The starting design is a 112-residue nanobody that sits against the C-terminal helical region and a neighbouring strand of its target, a bacterial DUF5659 domain-containing protein. All structures are models, and every effect on binding comes from calculation rather than experiment.

Target sequence: MEQNNLWRCKDLYLAAFVYSQGKELTKVEREGKTCWFVFANPNALCEELQAAYWANRGQTPPKVFADAIRSLKDLIFAQA

Starting design: EVQLVESGGGLVQAGGSLRLSCVASGIISDNTAMAWYRQPPGNERDWVATIFKTLKQEADSVKGRFTVSRDNAKNTLYLQMNSLEPEDTATYYCWDYRNKIWGQGTLVTVSS

Here is the predicted structure of the unmutated complex.
Amino acid sequence: MEQNNLWRCKDLYLAAFVYSQGKELTKVEREGKTCWFVFANPNALCEELQAAYWANRGQTPPKVFADAIRSLKDLIFAQA
Amino acid sequence: EVQLVESGGGLVQAGGSLRLSCVASGIISDNTAMAWYRQPPGNERDWVATIFKTLKQEADSVKGRFTVSRDNAKNTLYLQMNSLEPEDTATYYCWDYRNKIWGQGTLVTVSS
């Protein structure tokens, strides 16, 4: 397998949280009606962020989070 | 307000290269996703490539041949097109996801 450790997520708000933590969004994939946000995950840190998010323990600056949501929404229409 | 103007199109033989430019009249930033689309004669507009910060994504039909980039100092989006094929013949448009505006288009014709 290649060196790429990837993590994908279809939840906009979880993806925005992960993005707000400085993780690299590498692509947006569409499977039927579902849009997946795909992040580089070389140290499996996205799984830790996901766990923190669902445990209601995620922390990120509010405006950074809001801006991330807006940016990822704009990208939903990026796939042909 | 913001206007987008494409240029760099023309007639080129298969295997050739072109670089398209899209100049914005307003302020654009890295926080704004930009894209290239193309409309082949008699067909619908197809997505070609998107750039947003470090994300660069190209359609499978052009992957490895086309590269999207931007120059914030010049307020310009680029599409480098290499190894052109007759199937690449189309009017190429740039698109601003935030402002929801299209450019006027620039025609690329690839002859065999």
């Amino acid at each position: 397998m290649e060196q790429n450790n990837l993590w994908r997520c279809k939840d906009l708000y979880l993806a925005a949280f992960v993005y707000s933590q400085g993780k690299e969004l590498t692509k947006v994939e569409r499977e039927g009606k579902t849009c997946w946000f795909v992040f580089a995950n070389p140290n499996a840190l996205c799984e830790e962020l996901q766990a923190a998010y669902w445990a209601n323990r995620g922390q990120t600056p509010p405006k950074v989070f809001a801006d991330a949501i807006r940016s990822l929404k704009d990208l939903i229409f990026a796939q042909a | 307000e913001v206007q987008l103007v494409e240029s760099g199109g023309g007639l080129v033989q298969a295997g050739g290269s072109l670089r398209l430019s899209c100049v914005a009249s307003g302020i654009i930033s890295d926080n704004t996703a930009m894209a290239w689309y193309r409309q082949p004669p008699g067909n619908e507009r197809d997505w070609v490539a998107t750039i947003f910060k470090t994300l660069k994504q190209e359609a499978d039909s052009v992957k490895g041949r086309f590269t999207v980039s931007r120059d914030n100092a010049k307020n310009t989006l680029y599409l480098q097109m290499n190894s052109l094929e007759p199937e690449d013949t189309a009017t190429y448009y740039c698109w601003d996801y935030r402002n929801k505006i299209w450019g006027q288009g620039t025609l690329v014709t690839v002859s065999s």

Numbering runs sequentially along each chain rather than by an antibody scheme, and residues are the binder's unless labelled as the target's. In CDR2, Phe52 rests on target Tyr19, Ser71 and Leu75, while Leu55 and Gln57 lie along the strand. In CDR3, Tyr97 and Arg98 meet the helix, where Arg98 forms a salt bridge with target Asp74. Framework Trp47 hydrogen-bonds to the backbone of target Ala78. Each variant is compared with the parent sequence, meaning the best design up to that point.

The first replacement is glutamine 57 to glutamate. Gln57 lies against target Lys27 and hydrogen-bonds to target Gln79 and the backbone of target Val28. The change seems not to matter for predicted binding, and the parent is kept. The variant has no reliable pose, so any use of the new charge cannot be seen.

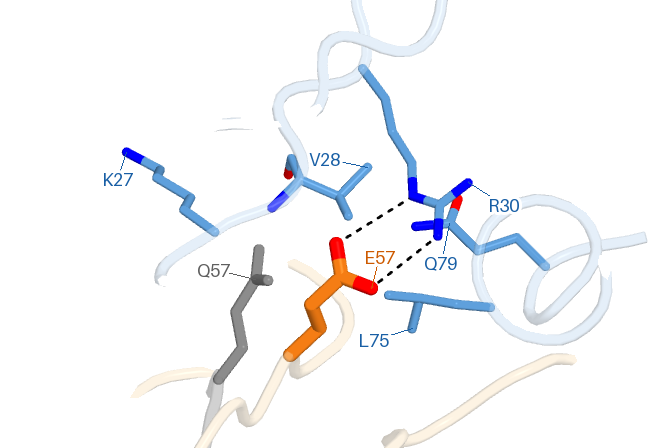
Glutamine 57 to glutamate near target Lys27, Val28, Arg30 and Gln79, with the old side chain gray, the new one orange and target residues blue. Here and below, any dashes link polar atoms that lie close in one sampled model; the description keeps to bonds found in a majority of the models.

Asparagine 31 to arginine alters a CDR1 residue that only grazes target Ser71. In the model, this appears to compromise binding. No dependable pose emerges, and so faint an original contact does not explain the loss.

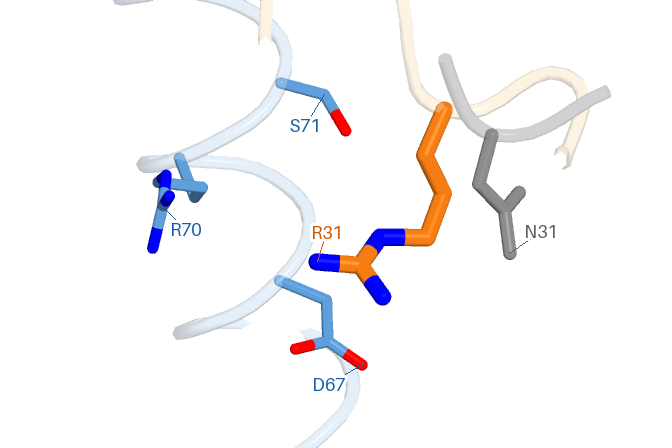
Asparagine 31 to arginine near target Asp67, Arg70 and Ser71.

Leucine 55 to isoleucine changes the side chain lying across target Leu25, Thr26 and Lys27. The variant is predicted to be less able to bind. Its placement is uncertain, but because the two residues are isomers, shape is the likely cause: branching next to the backbone may fit poorly against the strand.

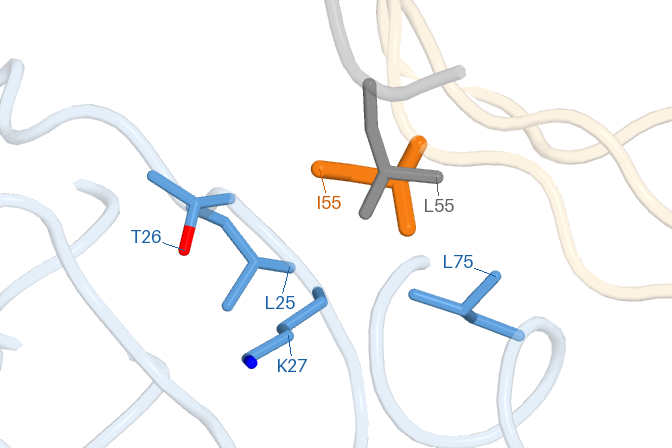
Leucine 55 to isoleucine near target Leu25, Thr26, Lys27 and Leu75.

The next variant combines alanine 33 to valine, leucine 55 to phenylalanine and glutamine 57 to glutamate. Ala33, in CDR1, just reaches target Leu75, while Leu55 and Gln57 line the strand. Predicted affinity is higher, and this variant becomes the parent sequence. Val33 packs against target Ser71, Asp74 and Leu75, and Phe55 spans target Lys27, Val28 and Leu75. Glu57 forms a salt bridge with target Arg30 and keeps the bond to target Gln79, while framework Tyr37 gains a hydrogen bond to the backbone of target Ala80. Fuller nonpolar cover of target Leu75 is a plausible reason, though no single replacement can be credited.

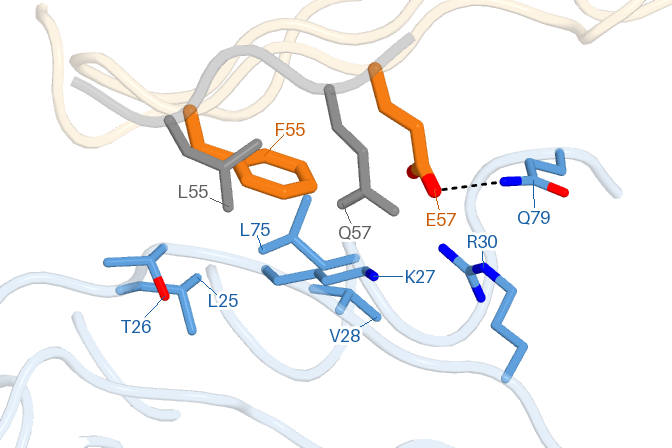
Leucine 55 to phenylalanine and glutamine 57 to glutamate near target Lys27, Val28, Arg30, Leu75 and Gln79.

Asparagine 31 to arginine is tested on this parent, where the backbone of Asn31 hydrogen-bonds to target Ser71. Once it is introduced, the modelled interaction persists essentially unaltered, and Asn31 stays. Arg31 makes the same bond, as is reasonable for a contact that needs no particular side chain.

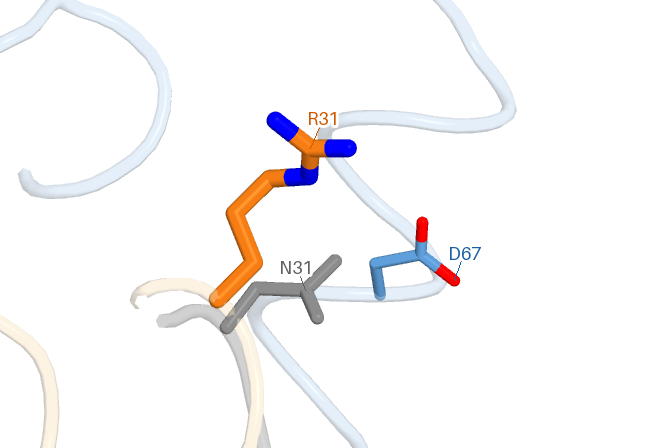
Asparagine 31 to arginine beside target Asp67.

Threonine 32 to glutamine, valine 33 to methionine and tyrosine 97 to isoleucine are made together. Thr32 brushes target Ser71, Val33 covers target Ser71, Asp74 and Leu75, and Tyr97 rests on target Asp74 and Ala78. The set seems to make little difference to computed binding and is not adopted. Gln32 has no stable partner, Met33 keeps the valine's contacts, and Ile97 touches only target Ala78. Salt bridges appear from Glu57 to target Lys27 and from Arg98 to target Asp74, but Asn31 and Tyr37 lose their hydrogen bonds and the binder's Lys63 nears the like-charged target Lys27. These shifts may cancel.

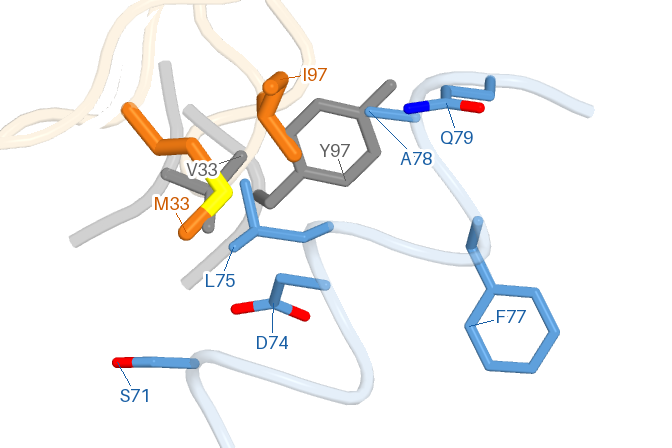
Valine 33 to methionine and tyrosine 97 to isoleucine near target Ser71, Asp74, Leu75 and Ala78.

Another variant carries asparagine 31 to histidine, phenylalanine 55 to asparagine and arginine 98 to aspartate. In the parent, Asn31 and Arg98 both hydrogen-bond to target Ser71, Arg98 also lies against target Arg70, and Phe55 bridges strand and helix. The combination appears to compromise predicted binding severely, and gives no trustworthy pose. Asn55 gives up a large nonpolar surface and Asp98 could be repelled by target Asp74, but the effects cannot be separated.

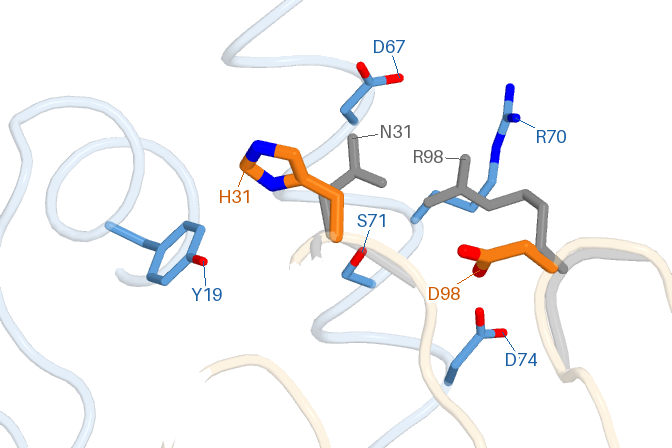
Arginine 98 to aspartate and asparagine 31 to histidine, laid onto the parent's pose near target Asp67, Arg70, Ser71 and Asp74.

Valine 33 to histidine, made alone, alters the residue pressed against target Ser71, Asp74 and Leu75. The model leaves this binder far less able to bind, with no settled pose. Since flexible methionine is accommodated here, the difficulty probably lies in burying a rigid, polar ring rather than in size alone.

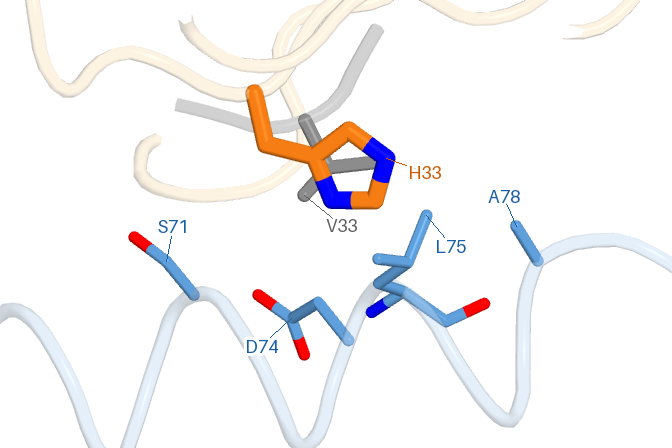
Valine 33 to histidine near target Ser71, Asp74, Leu75 and Ala78.

Valine 33 to leucine is next joined by threonine 54 to tyrosine and tyrosine 97 to arginine. Val33 and Tyr97 both sit on the helix, sharing target Asp74, while Thr54 in CDR2 skims target Glu24. Computed affinity is much lower. Without a reliable pose, the loss cannot be traced to any one replacement, and leucine at position 33 remains untested by itself.

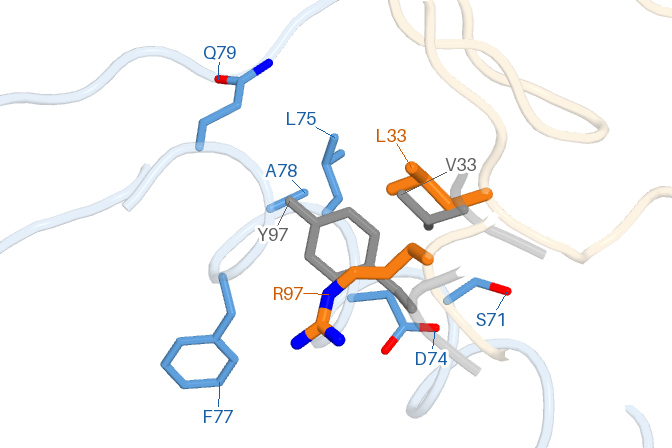
Valine 33 to leucine and tyrosine 97 to arginine near target Ser71, Asp74, Leu75 and Ala78.

Phenylalanine 52 to tyrosine adds a hydroxyl to the ring contacting target Tyr19, Ser71 and Leu75. With it in place, the predicted interaction is about as strong as before, and the parent stands. Tyr52 touches the same residues and gains no hydrogen bond, so the hydroxyl apparently adds little.

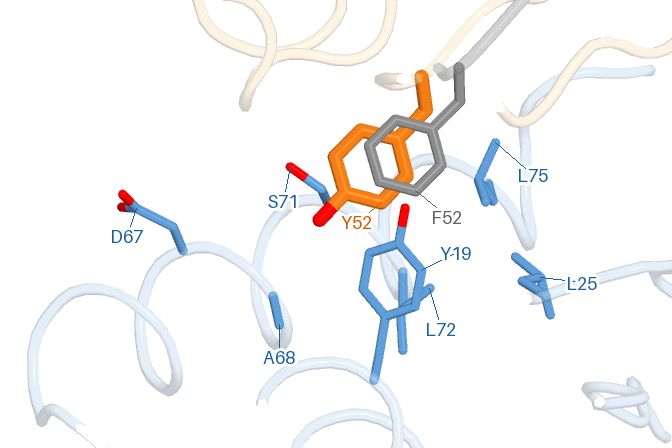
Phenylalanine 52 to tyrosine near target Tyr19, Ser71 and Leu75.

Tyrosine 97 to proline exchanges the CDR3 ring that rests on target Asp74 and Ala78. This seems to help predicted binding greatly, and the variant becomes the parent sequence. Pro97 keeps those contacts and also reaches target Phe77. Trp95 now hydrogen-bonds to the backbone of target Phe77, and Tyr37 packs against target Ala78. Glu57 trades its salt bridge with target Arg30 for a bond to the backbone of target Val28. A compact residue that stiffens the loop probably lets the end of the helix settle closer to the nanobody.

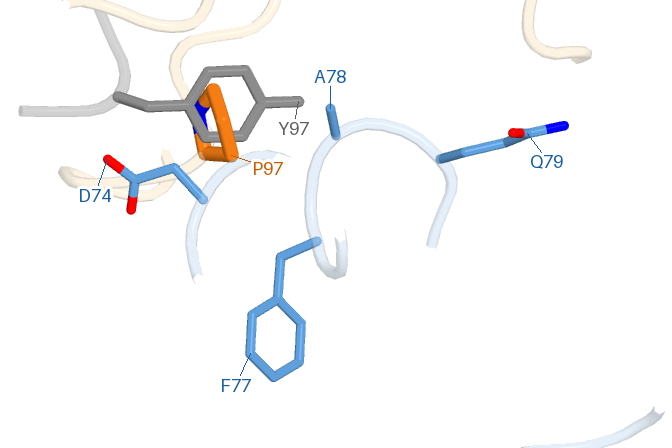
Tyrosine 97 to proline near target Asp74, Phe77, Ala78 and Gln79.

Proline 97 to phenylalanine puts an aromatic ring where proline meets target Asp74, Phe77 and Ala78. It appears to weaken modelled binding sharply. Phe97 does not reach target Phe77, Thr50 leaves target Ala78, and Tyr37 loses its bond to target Ala80, while Glu57 switches from target Val28 to target Gln79. The resemblance to tyrosine suggests that a bulky ring holds the helix away, hydroxyl or not.

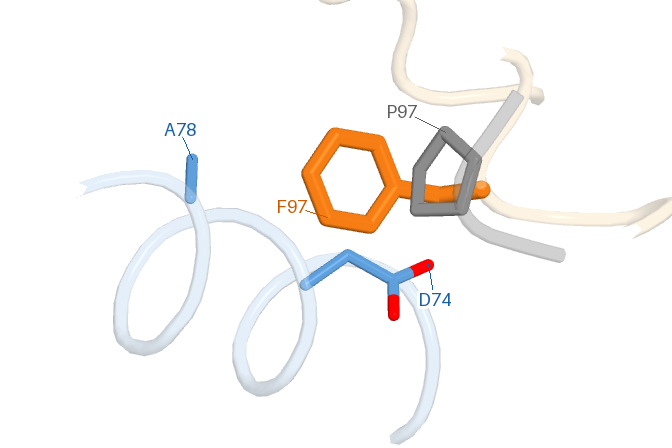
Proline 97 to phenylalanine near target Asp74 and Ala78, with the parent laid onto the variant's pose.

Proline 97 to aspartate places a small acidic residue at the same site, facing target Asp74, Phe77 and Ala78. The variant is expected to be much less able to bind. No firm pose is obtained, but repulsion from target Asp74 and loss of the proline's rigidity are both plausible causes.

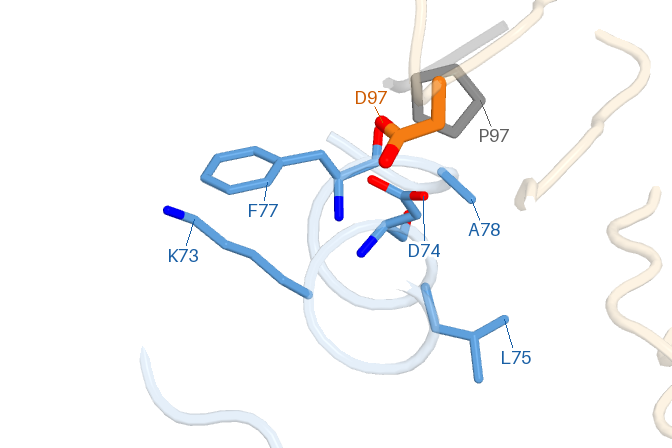
Proline 97 to aspartate, laid onto the parent's pose near target Asp74, Phe77 and Ala78.

Phenylalanine 52 to leucine shrinks the side chain lying on target Tyr19, Ser71 and Leu75. Predicted affinity is higher, and Leu52 passes into the parent sequence. It touches only target Ser71, and Glu57 bonds to target Gln79 instead of target Val28. The contacts do not explain the gain, although a smaller residue may let its neighbours seat more comfortably.

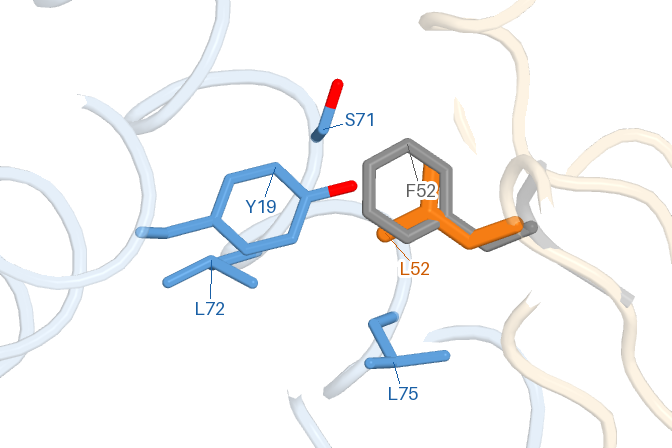
Phenylalanine 52 to leucine near target Tyr19, Ser71, Leu72 and Leu75.

Valine 33 to alanine, phenylalanine 55 to methionine and proline 97 to lysine form one variant. Val33 and Pro97 sit on the helix, and Phe55 now extends from target Leu25 through Val28 and across to target Leu75. Once the replacements are introduced, the computed interaction weakens greatly. Ala33 loses target Ser71, Met55 loses target Val28, and Lys97 loses target Ala78, though it bonds to the backbone of target Phe77. Tyr37 and Arg98 also lose packing. New contacts from Asn31 and Lys53 to target Tyr19, and from Leu52 to target Leu75, apparently cannot offset this general loosening.

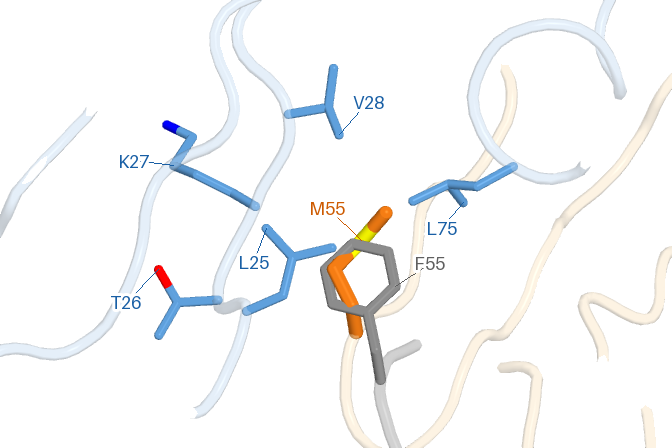
Phenylalanine 55 to methionine near target Leu25, Thr26, Lys27, Val28 and Leu75.

Valine 33 to asparagine is combined with threonine 50 to tyrosine and lysine 53 to tryptophan. Val33 covers target Ser71, Asp74 and Leu75, while in CDR2 Thr50 meets target Ala78 and Lys53 grazes target Tyr19. The set seems to hurt predicted binding badly, leaving the pose unresolved. A polar amide against target Leu75 or a large ring crowding target Ala78 could be responsible, but neither is isolated.

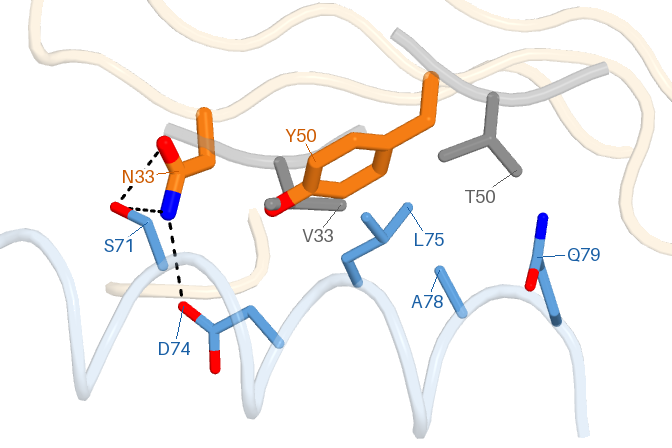
Valine 33 to asparagine and threonine 50 to tyrosine near target Ser71, Asp74, Leu75 and Ala78.

Alanine 35 to leucine enlarges a CDR1 residue in slight contact with target Ala78. The replacement appears to reduce modelled binding. Leu35 does pack against target Ala78, but Tyr37 and Thr50 no longer do. Asn31 shifts its side-chain bond from target Asp67 to target Tyr19, and Arg98 gains one to target Ser71. The leucine probably occupies space that the helix needs.

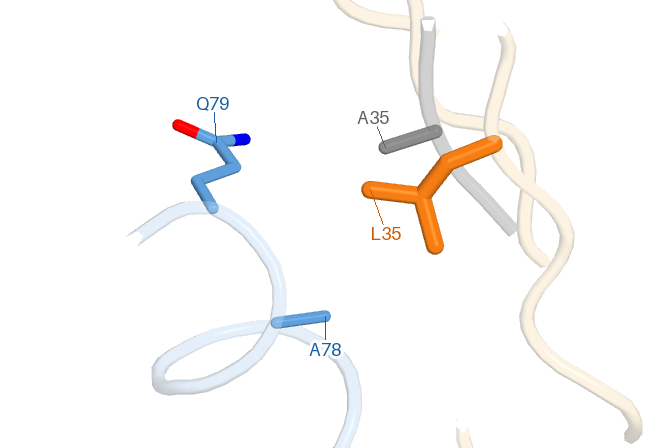
Alanine 35 to leucine near target Ala78 and Gln79.

Asparagine 31 to arginine is applied to the current parent, in which Asn31 hydrogen-bonds to target Asp67 and, through its backbone, to target Ser71. The binder is predicted to be about as able to bind, and Asn31 is retained. Arg31 keeps the backbone bond and forms a salt bridge with target Asp67, but approaches the positive target Lys63, which may cancel the benefit.

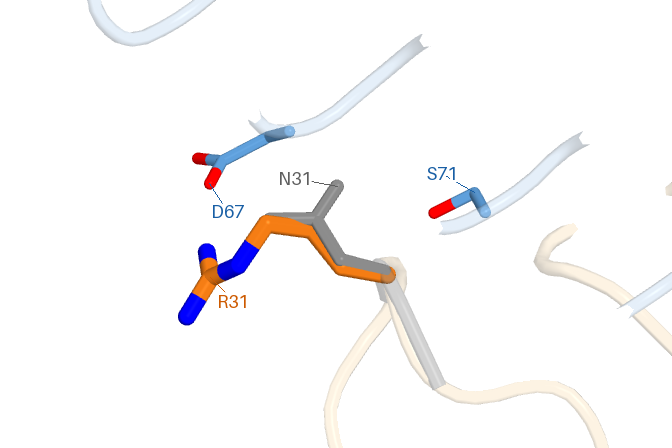
Asparagine 31 to arginine near target Asp67 and Ser71.

Proline 97 to aspartate is also tested alongside Leu52, with the proline still touching target Asp74, Phe77 and Ala78. Predicted affinity is far lower. Here a pose is available, and Asp97 touches only the like-charged target Asp74. Tyr37 and Thr50 lose their packing on target Ala78, Asn31 moves from target Asp67 to target Tyr19, and Leu52 reaches target Leu75. This supports the inference that repulsion and lost nonpolar contact unseat the end of the helix.

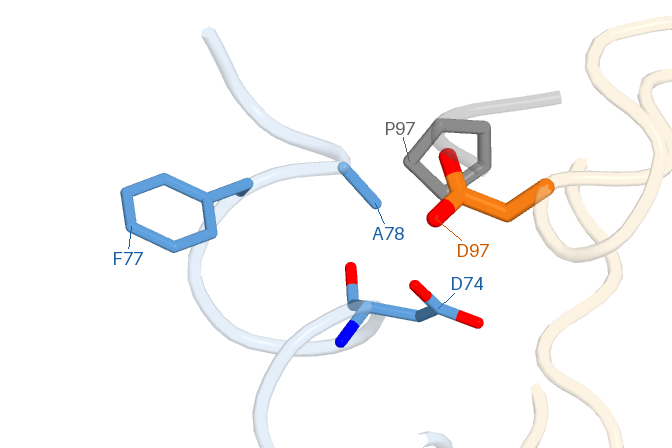
Proline 97 to aspartate near target Asp74, Phe77 and Ala78.

The best design overall differs from the start at Val33, Leu52, Phe55, Glu57 and Pro97. It is predicted to bind far better, and its interface is modelled with confidence.

Final design: EVQLVESGGGLVQAGGSLRLSCVASGIISDNTVMAWYRQPPGNERDWVATILKTFKEEADSVKGRFTVSRDNAKNTLYLQMNSLEPEDTATYYCWDPRNKIWGQGTLVTVSS

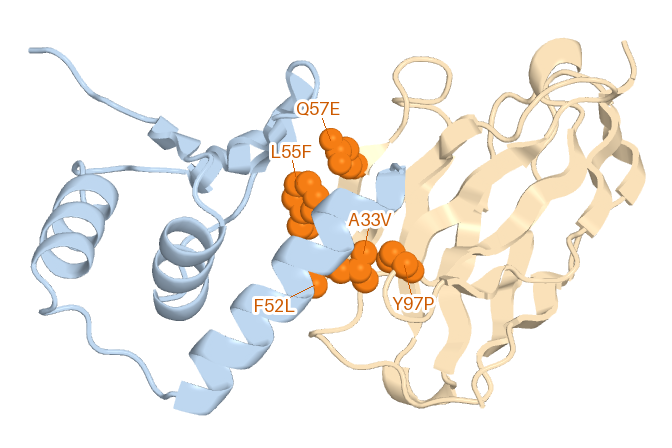
The final complex, with the target pale blue, the binder pale orange and side chains that differ from the start as orange spheres.

The predictions favor a close, largely nonpolar fit along the target's helix. Position 97 has the clearest preference, for proline against target Asp74, Phe77 and Ala78 over an aromatic ring or aspartate. Nearby, Tyr37, Thr50 and Trp95 gather around target Ala78, Tyr37 and Trp95 bond to the helix backbone, and Trp47 rests on target Gln79. A small residue at position 35 appears to leave room for this arrangement.

Position 33 suits a nonpolar side chain such as valine over target Leu75, and position 52 does better with leucine than phenylalanine. Phe55 links strand and helix, although its benefit is seen only in combination. Polar contacts complete the interface, with Asn31 at target Asp67 and Ser71, Glu57 at target Gln79, and Arg98 at target Asp74, but adding charge at position 31 or 57 brings no predicted gain by itself. The models argue against histidine at 33, isoleucine at 55, a negative charge facing target Asp74, and extra bulk around target Ala78.